The target is SdhE, an FAD assembly factor from Alphaproteobacteria: MNATNALEIRRKRLMFRSAYRGMKELDLVIGAFSQAYVQGFDADALREYEAILDVPDSDLMDWLCGRSPVPAAMDTPTMRLLMNFDYVKTLR

The starting binder is an antibody Fv, with a heavy chain (HC) and a light chain (LC): VH: EVQLVESGGGLVQPGGSLRLSCAASGYTFSSSLEHWVRQAPGKGLEWVGMIYPSNGDTRFNPNFKDRFTISADTSKNTAYLQMNSLRAEDTAVYYCATSTTELGVIMYWGQGTLVTVSS VL: DIQMTQSPSSLSASVGDRVTITCKSSQSFYPYGNLKLFSAWYQQKPGKAPKLLIYWADTLESGVPSRFSGSGSGTDFTLTISSLQPEDFATYYCQQFEDGLWTFGQGTKVEIK

Co-folded model of the target and the binder:
């Protein structure tokens, strides 16, 4: 598997993980985000994004809604892109 | 090796109930999506619903939500389909199948178990 | 509700023919909708469970012959068999995931003439 094929497989996997997380509200918002951006992510952005998707649903929802601040360790360019996505801004 | 074995099918009268089981092995059951898909004789595939055993989330084809429930027992690697108020049109082979949260595609299927609803 | 409509419902073809089966999904509810990404194709022979052929619209499952290919544009998805073989006599189903629902098309029966 060459490096380009590996990145494309990783993008597709993260897009499904975005579309089904097991919580309907996050499925919609994160799914829409992934369709807008993930195909354009380079390896660094994909790594940052996978770390976001590994966050428990309740913590992620609290950050997106503004009930809790994004921890400094998660304050990456990809997290900022997510926080500024139109659908995410409507949660606050 | 991934294996899915359905059981519990049989003959039941209209209005009756039946519980199907799907014993799973060869993969991480709790972190996969467990599906039920049925096929009436001579007809196409019809998705019934799924469960994500890790958090208990279930999703259903709207046509089945009120009469069917799906559950899982992670200690036994087994998914269940509880069917109530059965009708003749529920006669079908019932497959269990699995997908992962990484791929989402239904990849592995059991051999199916026949449910016949008849007087 | 997501609806998947396959065409044709059945077809007859000769060994060596190129066969194309199409599937249409209902309009996506996602604002940036890409329904083709989560589509799949299955082959089913009489008395057997379905077998995955294509997933993510165009990714060939391991062990599936290269004569099978998938593509999609918007809500339209196709399965192509480039040179039909005798073992390809079967019923084919498309499947789509969207909004927490997995939906199958009604099936296309391929008969060898």
């Amino acid at each position: 598997m060459n490096a380009t094929n590996a990145l494309e497989i990783r993008r597709k996997r993260l897009m499904f993980r975005s579309a089904y997380r097991g919580m309907k509200e996050l499925d919609l918002v994160i799914g829409a985000f992934s369709q807008a951006y993930v195909q354009g992510f380079d390896a660094d952005a994909l790594r940052e994004y996978e770390a976001i998707l590994d966050v428990p649903d309740s913590d992620l929802m609290d950050w997106l809604c503004g009930r809790s601040p994004v921890p400094a360790a998660m304050d990456t360019p990809t997290m900022r892109l997510l926080m500024n996505f139109d659908y995410v801004k409507t949660l606050r | 090796e991934v294996q899915l074995v359905e059981s519990g099918g049989g003959l039941v009268q209209p209005g009756g109930s039946l519980r199907l089981s799907c014993a799973a092995s060869g993969y991480t059951f709790s972190s996969s999506l467990e599906h039920w898909v049925r096929q009436a004789p001579g007809k196409g595939l019809e998705w019934v619903g799924m469960i994500y055993p890790s958090n208990g989330d279930t999703r259903f084809n709207p046509n089945f939500k009120d009469r069917f429930t799906i559950s899982a027992d992670t200690s036994k690697n087994t998914a269940y389909l509880q069917m109530n108020s059965l009708r003749a049109e529920d006669t079908a082979v019932y497959y269990c199948a699995t997908s992962t949260t990484e791929l989402g595609v239904i990849m592995y299927w059991g051999q199916g178990t026949l449910v016949t609803v008849s007087s | 509700d997501i609806q998947m409509t396959q065409s044709p419902s059945s077809l007859s073809a000769s060994v060596g023919d190129r066969v194309t089966i199409t599937c249409k999904s209902s309009q996506s509810f996602y604002p940036y909708g890409n329904l083709k990404l989560f589509s799949a194709w299955y082959q089913q022979k009489p008395g057997k469970a379905p077998k995955l052929l294509i997933y993510w619209a165009d990714t060939l499952e391991s062990g599936v012959p290269s004569r099978f290919s998938g593509s999609g544009s918007g809500t339209d998805f196709t399965l192509t068999i480039s040179s039909l073989q005798p073992e390809d006599f079967a019923t084919y189903y498309c499947q789509q995931f969207e909004d927490g629902l997995w939906t199958f098309g009604q099936g296309t029966k391929v008969e060898i003439k």

The site is largely helical, with loop residue Tyr20 lying against HC Leu33, Met50, Tyr52 and Thr101. The light chain covers SdhE's hydrophobic Met15, Phe16 and Ala19, and the site's charged residues include Lys12, Arg13, Arg17, Lys24 and Asp27. Binder residues are marked HC or LC, and numbering is sequential along each chain.

Every structure and binding outcome here comes from computation, not measurement. Each round makes changes to the template, the best design so far, and is compared with it.

If you try HC p.Thr101Glu + LC p.Pro31Trp + LC p.Tyr32Trp, what would you anticipate for binding? A steep predicted decline. In the template, HC Thr101 rests on SdhE Tyr20, LC Pro31 on SdhE Tyr87, and LC Tyr32 on SdhE Ala32, Ala36 and Phe85. The variant cannot be placed reliably on the target. A new charge beside an aromatic ring or crowding by the tryptophans could be responsible.

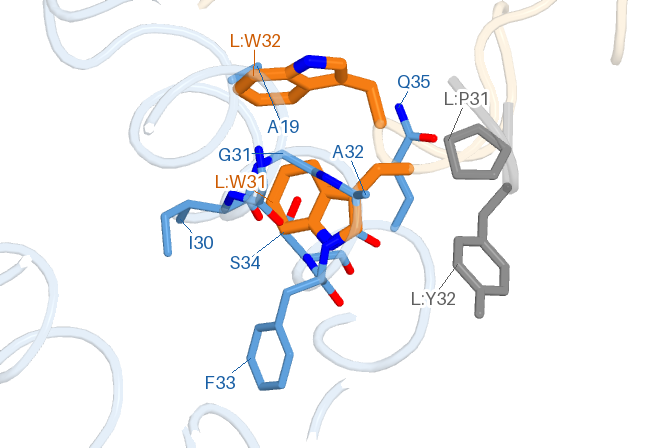
LC p.Tyr32Trp + LC p.Pro31Trp laid onto the template's pose, with old side chains gray, new ones orange, and SdhE residues, including Ala32 and Gln35, blue. In every panel, a dashed line is a polar contact in that particular model; the description keeps to bonds found in a majority of the models.

What does LC p.Lys36Tyr + LC p.Phe97Tyr do to affinity? It raises predicted affinity, and both changes enter the template. In CDR-L3, LC Tyr97 keeps the phenylalanine's packing against SdhE Phe16 and Ala19 and adds a hydrogen bond to the Ala19 backbone. LC position 36 has no lasting contact either way, so the hydroxyl on LC Tyr97 is the likelier explanation, though it is not tested alone.

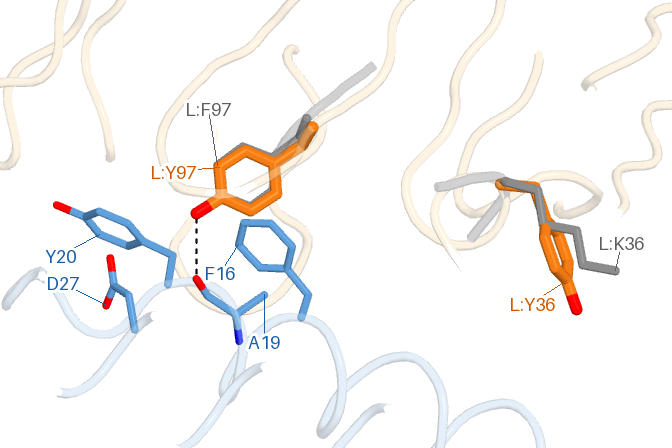
LC p.Phe97Tyr + LC p.Lys36Tyr, with SdhE Phe16, Ala19, Tyr20 and Asp27.

What is your verdict on LC p.Glu98Asp: a help, a hindrance, or neither? Neither, by prediction, so the template stays. The change shortens a CDR-L3 side chain while keeping its charge, and neither version steadily engages SdhE.

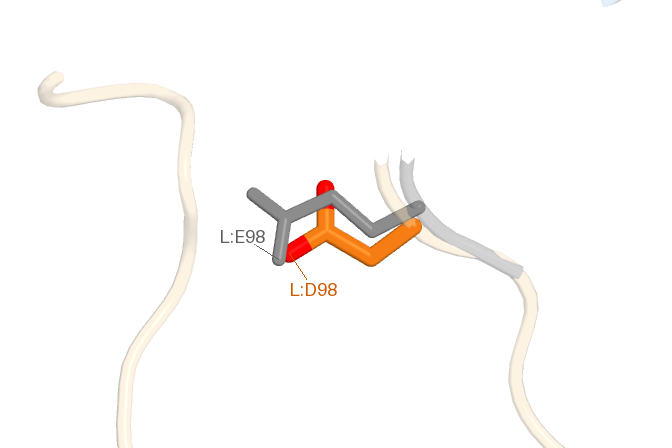
LC p.Glu98Asp, with no SdhE residue close enough to draw.

If we swap in HC p.Glu102Lys + HC p.Leu103Ser + LC p.Tyr32Phe, does the binder hold on any differently? Yes, its predicted hold is far weaker, with no dependable pose. In CDR-H3, the template's HC Glu102 forms salt bridges with SdhE Arg13 and Arg17, so lysine plausibly turns attraction into repulsion. The other changes may contribute: HC Leu103 grazes SdhE Phe16, and LC Tyr32, which loses its hydroxyl, lies against SdhE Gln35 and Ala36.

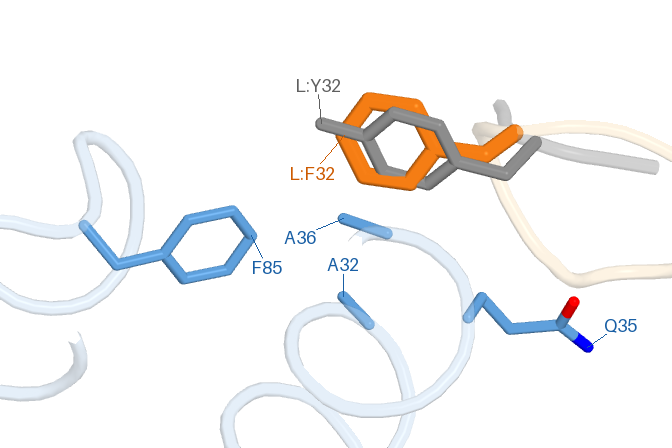
LC p.Tyr32Phe, with SdhE Ala32, Gln35, Ala36 and Phe85.

What would you expect from HC p.Thr30 in place of serine, the change HC p.Ser30Thr? Essentially no difference in predicted binding, and it is not kept. This CDR-H1 position makes no sustained contact before or after, so the extra methyl group seems to have nothing to meet.

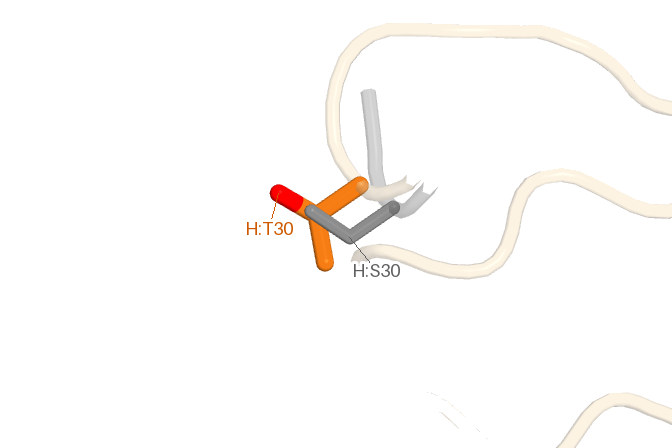
HC p.Ser30Thr, with no SdhE residue within drawing range.

Can you tell what HC p.Thr101Glu + LC p.Asn34Tyr + LC p.Leu37Tyr does to affinity? It lowers predicted affinity sharply, and no convincing complex emerges. In the template's CDR-L1, LC Asn34 hydrogen-bonds to SdhE Gln35 and LC Leu37 sits against SdhE Met15; tyrosines may be too bulky for those jobs. Glutamate at HC 101, beside SdhE Tyr20, again features in a large decline, but again in company.

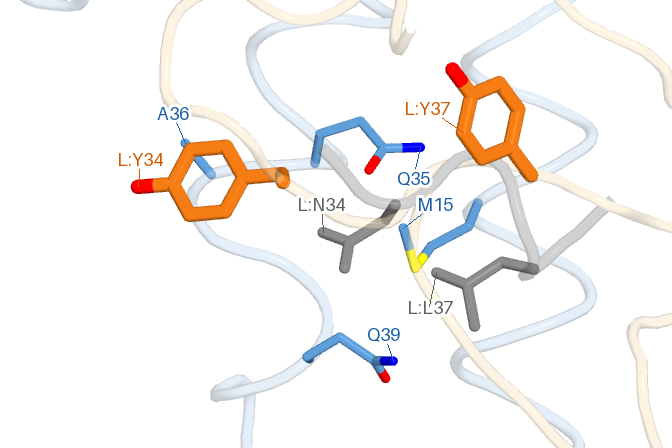
LC p.Asn34Tyr + LC p.Leu37Tyr laid onto the template's pose, with SdhE Met15, Gln35, Ala36 and Gln39.

Is HC p.Leu103His + LC p.Asp58Ile a help, a hindrance, or neither? A major hindrance in the prediction, which leaves the binder's position uncertain. Isoleucine cannot replace the salt bridge from LC Asp58, in CDR-L2, to SdhE Lys12. That looks costlier than disturbing the faint contact of HC Leu103 with SdhE Phe16, although the effects cannot be separated.

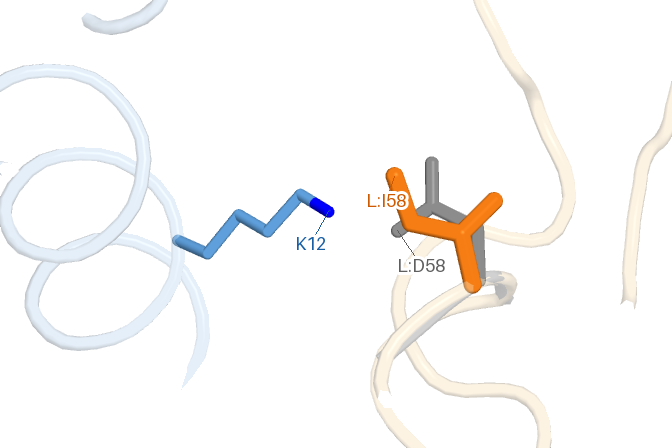
LC p.Asp58Ile laid onto the template's pose, with SdhE Lys12.

With LC p.Leu35Pro swapped in, does the grip change? Yes, the binder is predicted to hold on better, and this becomes the template. Contacts do not explain it, since neither residue steadily touches SdhE. Proline restricts the backbone and might settle CDR-L1 into a useful shape.

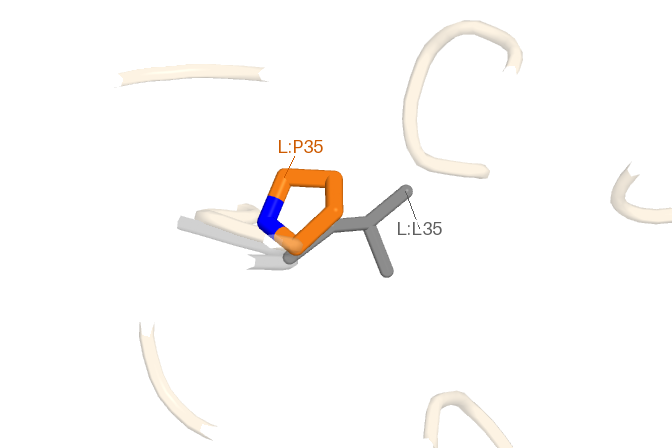
LC p.Leu35Pro, with no SdhE residue near enough to show.

If you try HC p.Ser54Tyr + LC p.Tyr97Phe + LC p.Trp102Tyr, what outcome would you anticipate? A decline in predicted binding. Back as phenylalanine, LC 97 still meets SdhE Phe16 but loses its packing and hydrogen bond with Ala19. HC 54 remains unengaged, and LC 102 only brushes SdhE Phe16 in either form. This supports a role for the LC Tyr97 hydroxyl without isolating it.

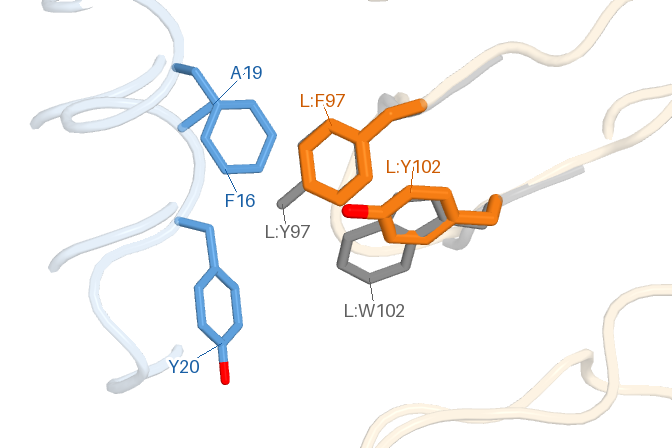
LC p.Tyr97Phe + LC p.Trp102Tyr, with SdhE Phe16, Ala19 and Tyr20.

What happens to affinity with LC p.Tyr30Ser? Computed affinity is about the same, and the template keeps its tyrosine. That CDR-L1 ring leans on SdhE Ala32, whereas serine only just reaches SdhE Tyr87. The ring's packing appears to be dispensable.

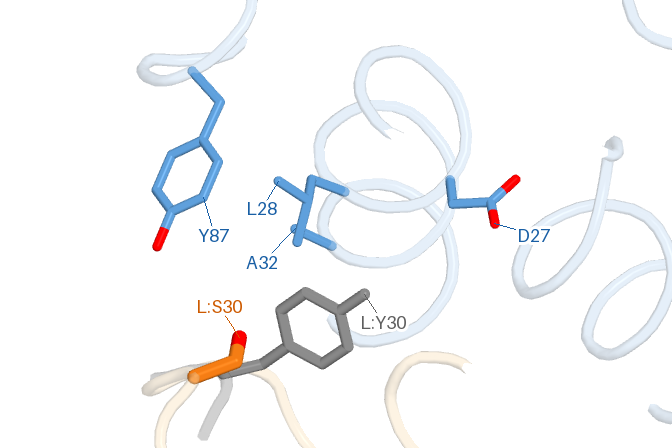
LC p.Tyr30Ser, with SdhE Asp27, Leu28, Ala32 and Tyr87.

Would you call HC p.Gly104Arg + LC p.Gly33Ser a help, a hindrance, or neither? A severe predicted hindrance, with no trustworthy pose. In the template, HC Gly104 skims SdhE Phe16 and LC Gly33 skims SdhE Gln35. Such light contacts explain little, but glycine fits tight spaces and unusual backbone turns, and either loop may rely on that.

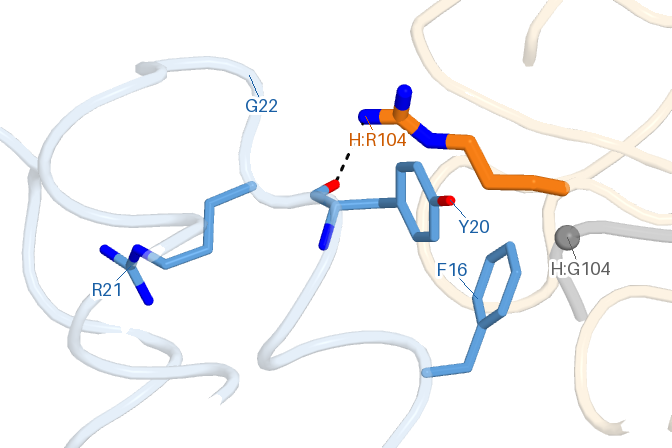
HC p.Gly104Arg, with SdhE Phe16, Tyr20, Arg21 and Gly22.

If we swap in HC p.Thr58Tyr + HC p.Arg59Gln, is the hold any different? Yes, the modelled hold is far poorer, and the bound arrangement is unresolved. In CDR-H2, HC Arg59 lies along SdhE Tyr20 and Lys24 and forms a salt bridge with Asp27. Shorter, neutral glutamine cannot supply that charge. A large ring at HC 58, where threonine grazes SdhE Lys24, could add to the trouble.

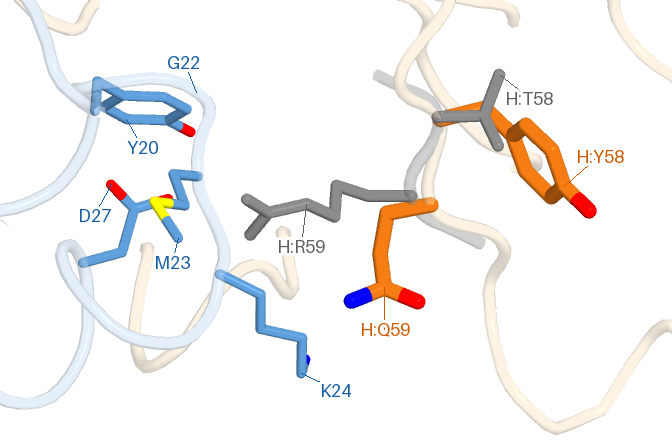
HC p.Arg59Gln + HC p.Thr58Tyr, with SdhE Tyr20, Lys24 and Asp27.

What would you anticipate from HC p.Leu103Glu + LC p.Tyr30Ser + LC p.Asp99Asn? An improvement in predicted binding, and all three join the template. Where HC Leu103 only brushes SdhE Arg13 and Phe16, glutamate packs against Arg13 and forms a salt bridge with it. LC Ser30 again trades SdhE Ala32 for a glancing touch on Tyr87, and LC Asn99 gains a faint contact with SdhE Leu28. Since the serine alone makes little difference, the salt bridge is the leading explanation, though the asparagine may contribute.

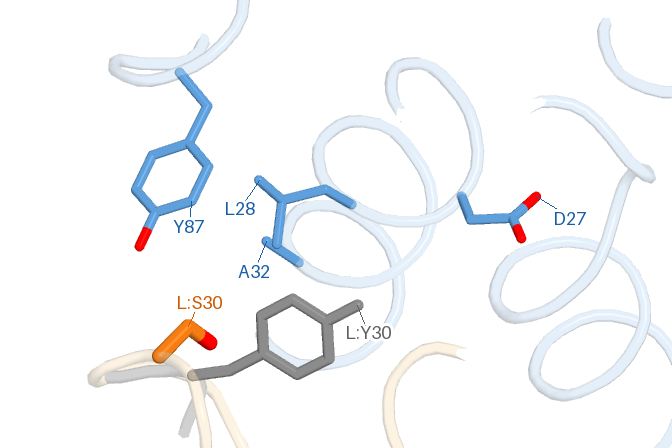
LC p.Tyr30Ser, shown with SdhE Asp27, Leu28, Ala32 and Tyr87.

What does HC p.Asp57Ala + HC p.Glu103Asp + LC p.Asp58Glu do to affinity? It greatly lowers predicted affinity, leaving no reliable placement. HC Asp57 hydrogen-bonds to SdhE Tyr20 and rests on Gly22, and alanine's side chain cannot make that bond. The other changes preserve charge but alter reach, which could strain the salt bridges from HC 103 to SdhE Arg13 and from LC 58 to SdhE Lys12.

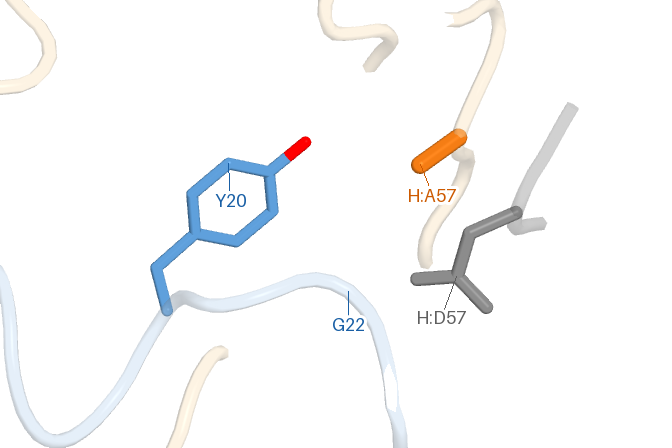
HC p.Asp57Ala, with SdhE Tyr20 and Gly22.

Does LC p.Phe38Leu + LC p.Tyr97Pro help, hinder, or do neither? It hinders predicted binding badly, and no credible pose is found. The template's LC Phe38 covers SdhE Met15, Phe16 and Ala19, and LC Tyr97 shares that patch. Removing both rings probably leaves it poorly covered, while proline also gives up the hydrogen bond to SdhE Ala19 and may distort CDR-L3.

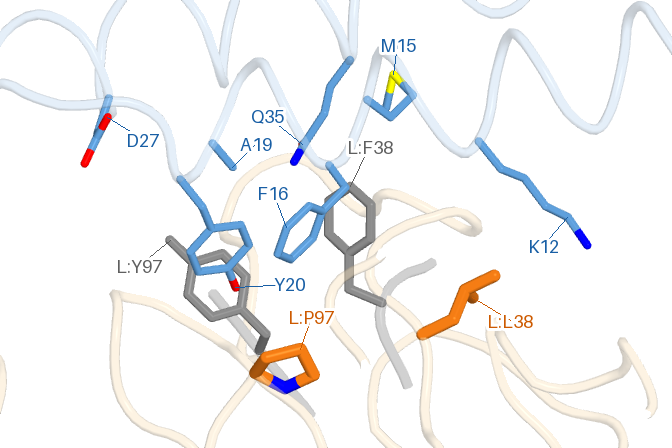
LC p.Phe38Leu + LC p.Tyr97Pro, with SdhE residues including Met15, Phe16 and Ala19.

Does the HC p.Gly104Ser + LC p.Asn99Leu variant hold on any differently? Yes, it is predicted to hold far less well, with no clear binding position. The template's contacts here, HC Gly104 with SdhE Phe16 and LC Asn99 with SdhE Leu28, seem too slight to explain this. HC 104 may not tolerate even a small side chain, but the new leucine could also be at fault.

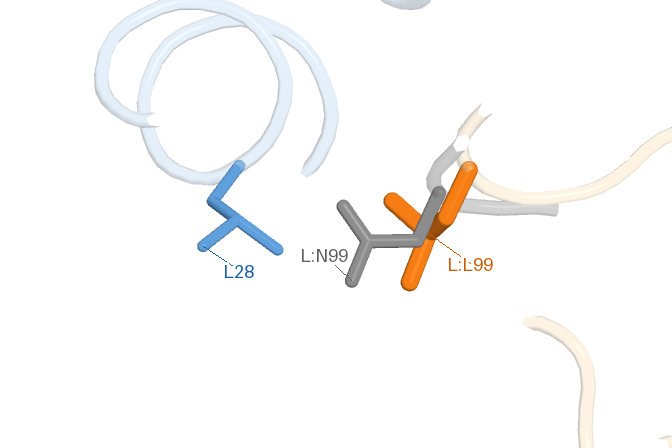
LC p.Asn99Leu, with SdhE Leu28.

If you try LC p.Thr59Ile, what would you expect for binding? Essentially no predicted change, so the template stands. Threonine at this CDR-L2 position grazes SdhE Lys12, and isoleucine also reaches SdhE Ile9, apparently too lightly to matter.

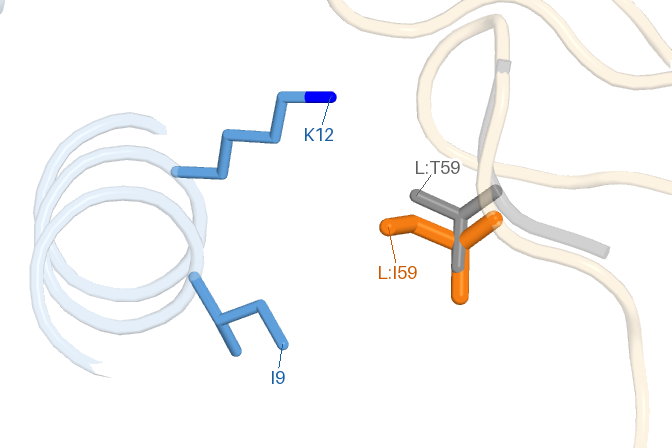
LC p.Thr59Ile, with SdhE Ile9 and Lys12.

The best design overall carries HC p.Leu103Glu + LC p.Tyr30Ser + LC p.Leu35Pro + LC p.Lys36Tyr + LC p.Phe97Tyr + LC p.Asp99Asn. It is predicted to bind far better than the start, through a confidently modelled interface.

Its sequence is: VH: EVQLVESGGGLVQPGGSLRLSCAASGYTFSSSLEHWVRQAPGKGLEWVGMIYPSNGDTRFNPNFKDRFTISADTSKNTAYLQMNSLRAEDTAVYYCATSTTEEGVIMYWGQGTLVTVSS VL: DIQMTQSPSSLSASVGDRVTITCKSSQSFSPYGNPYLFSAWYQQKPGKAPKLLIYWADTLESGVPSRFSGSGSGTDFTLTISSLQPEDFATYYCQQYENGLWTFGQGTKVEIK

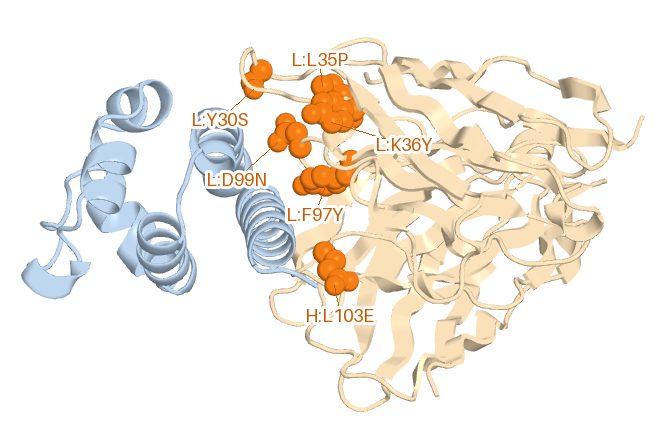
The whole final complex, with SdhE pale blue, the binder pale orange, and side chains that differ from the start as orange spheres.

So what does SdhE want from a binder? The predictions favor matched charges: acidic LC Asp58, HC Glu103 and HC Glu102 opposite SdhE Lys12, Arg13 and Arg17, and basic HC Arg59 opposite SdhE Asp27. They also favor aromatic cover for the target's Met15, Phe16 and Ala19 patch, from LC Phe38 and from LC Tyr97 with its hydrogen bond to the backbone.

Around SdhE Tyr20, the favored design keeps packing from HC Leu33, Met50, Tyr52 and Thr101 and a hydrogen bond from HC Asp57. LC Trp56 lies against SdhE Lys12 and Arg13, while LC Tyr32 and Asn34 offer a ring and polar groups around SdhE Gln35. Proline at LC 35 is the only change predicted to help when tested alone, possibly through loop shape.

The predictions argue against removing or reversing the paired charges, stripping the rings from the hydrophobic patch, putting glutamate at HC 101, enlarging the contacting CDR-L1 residues, or replacing HC Gly104. Each of those warnings comes from combined changes, so the blame on any one position remains an inference. Conservative swaps at the fringe leave predicted binding much as it is.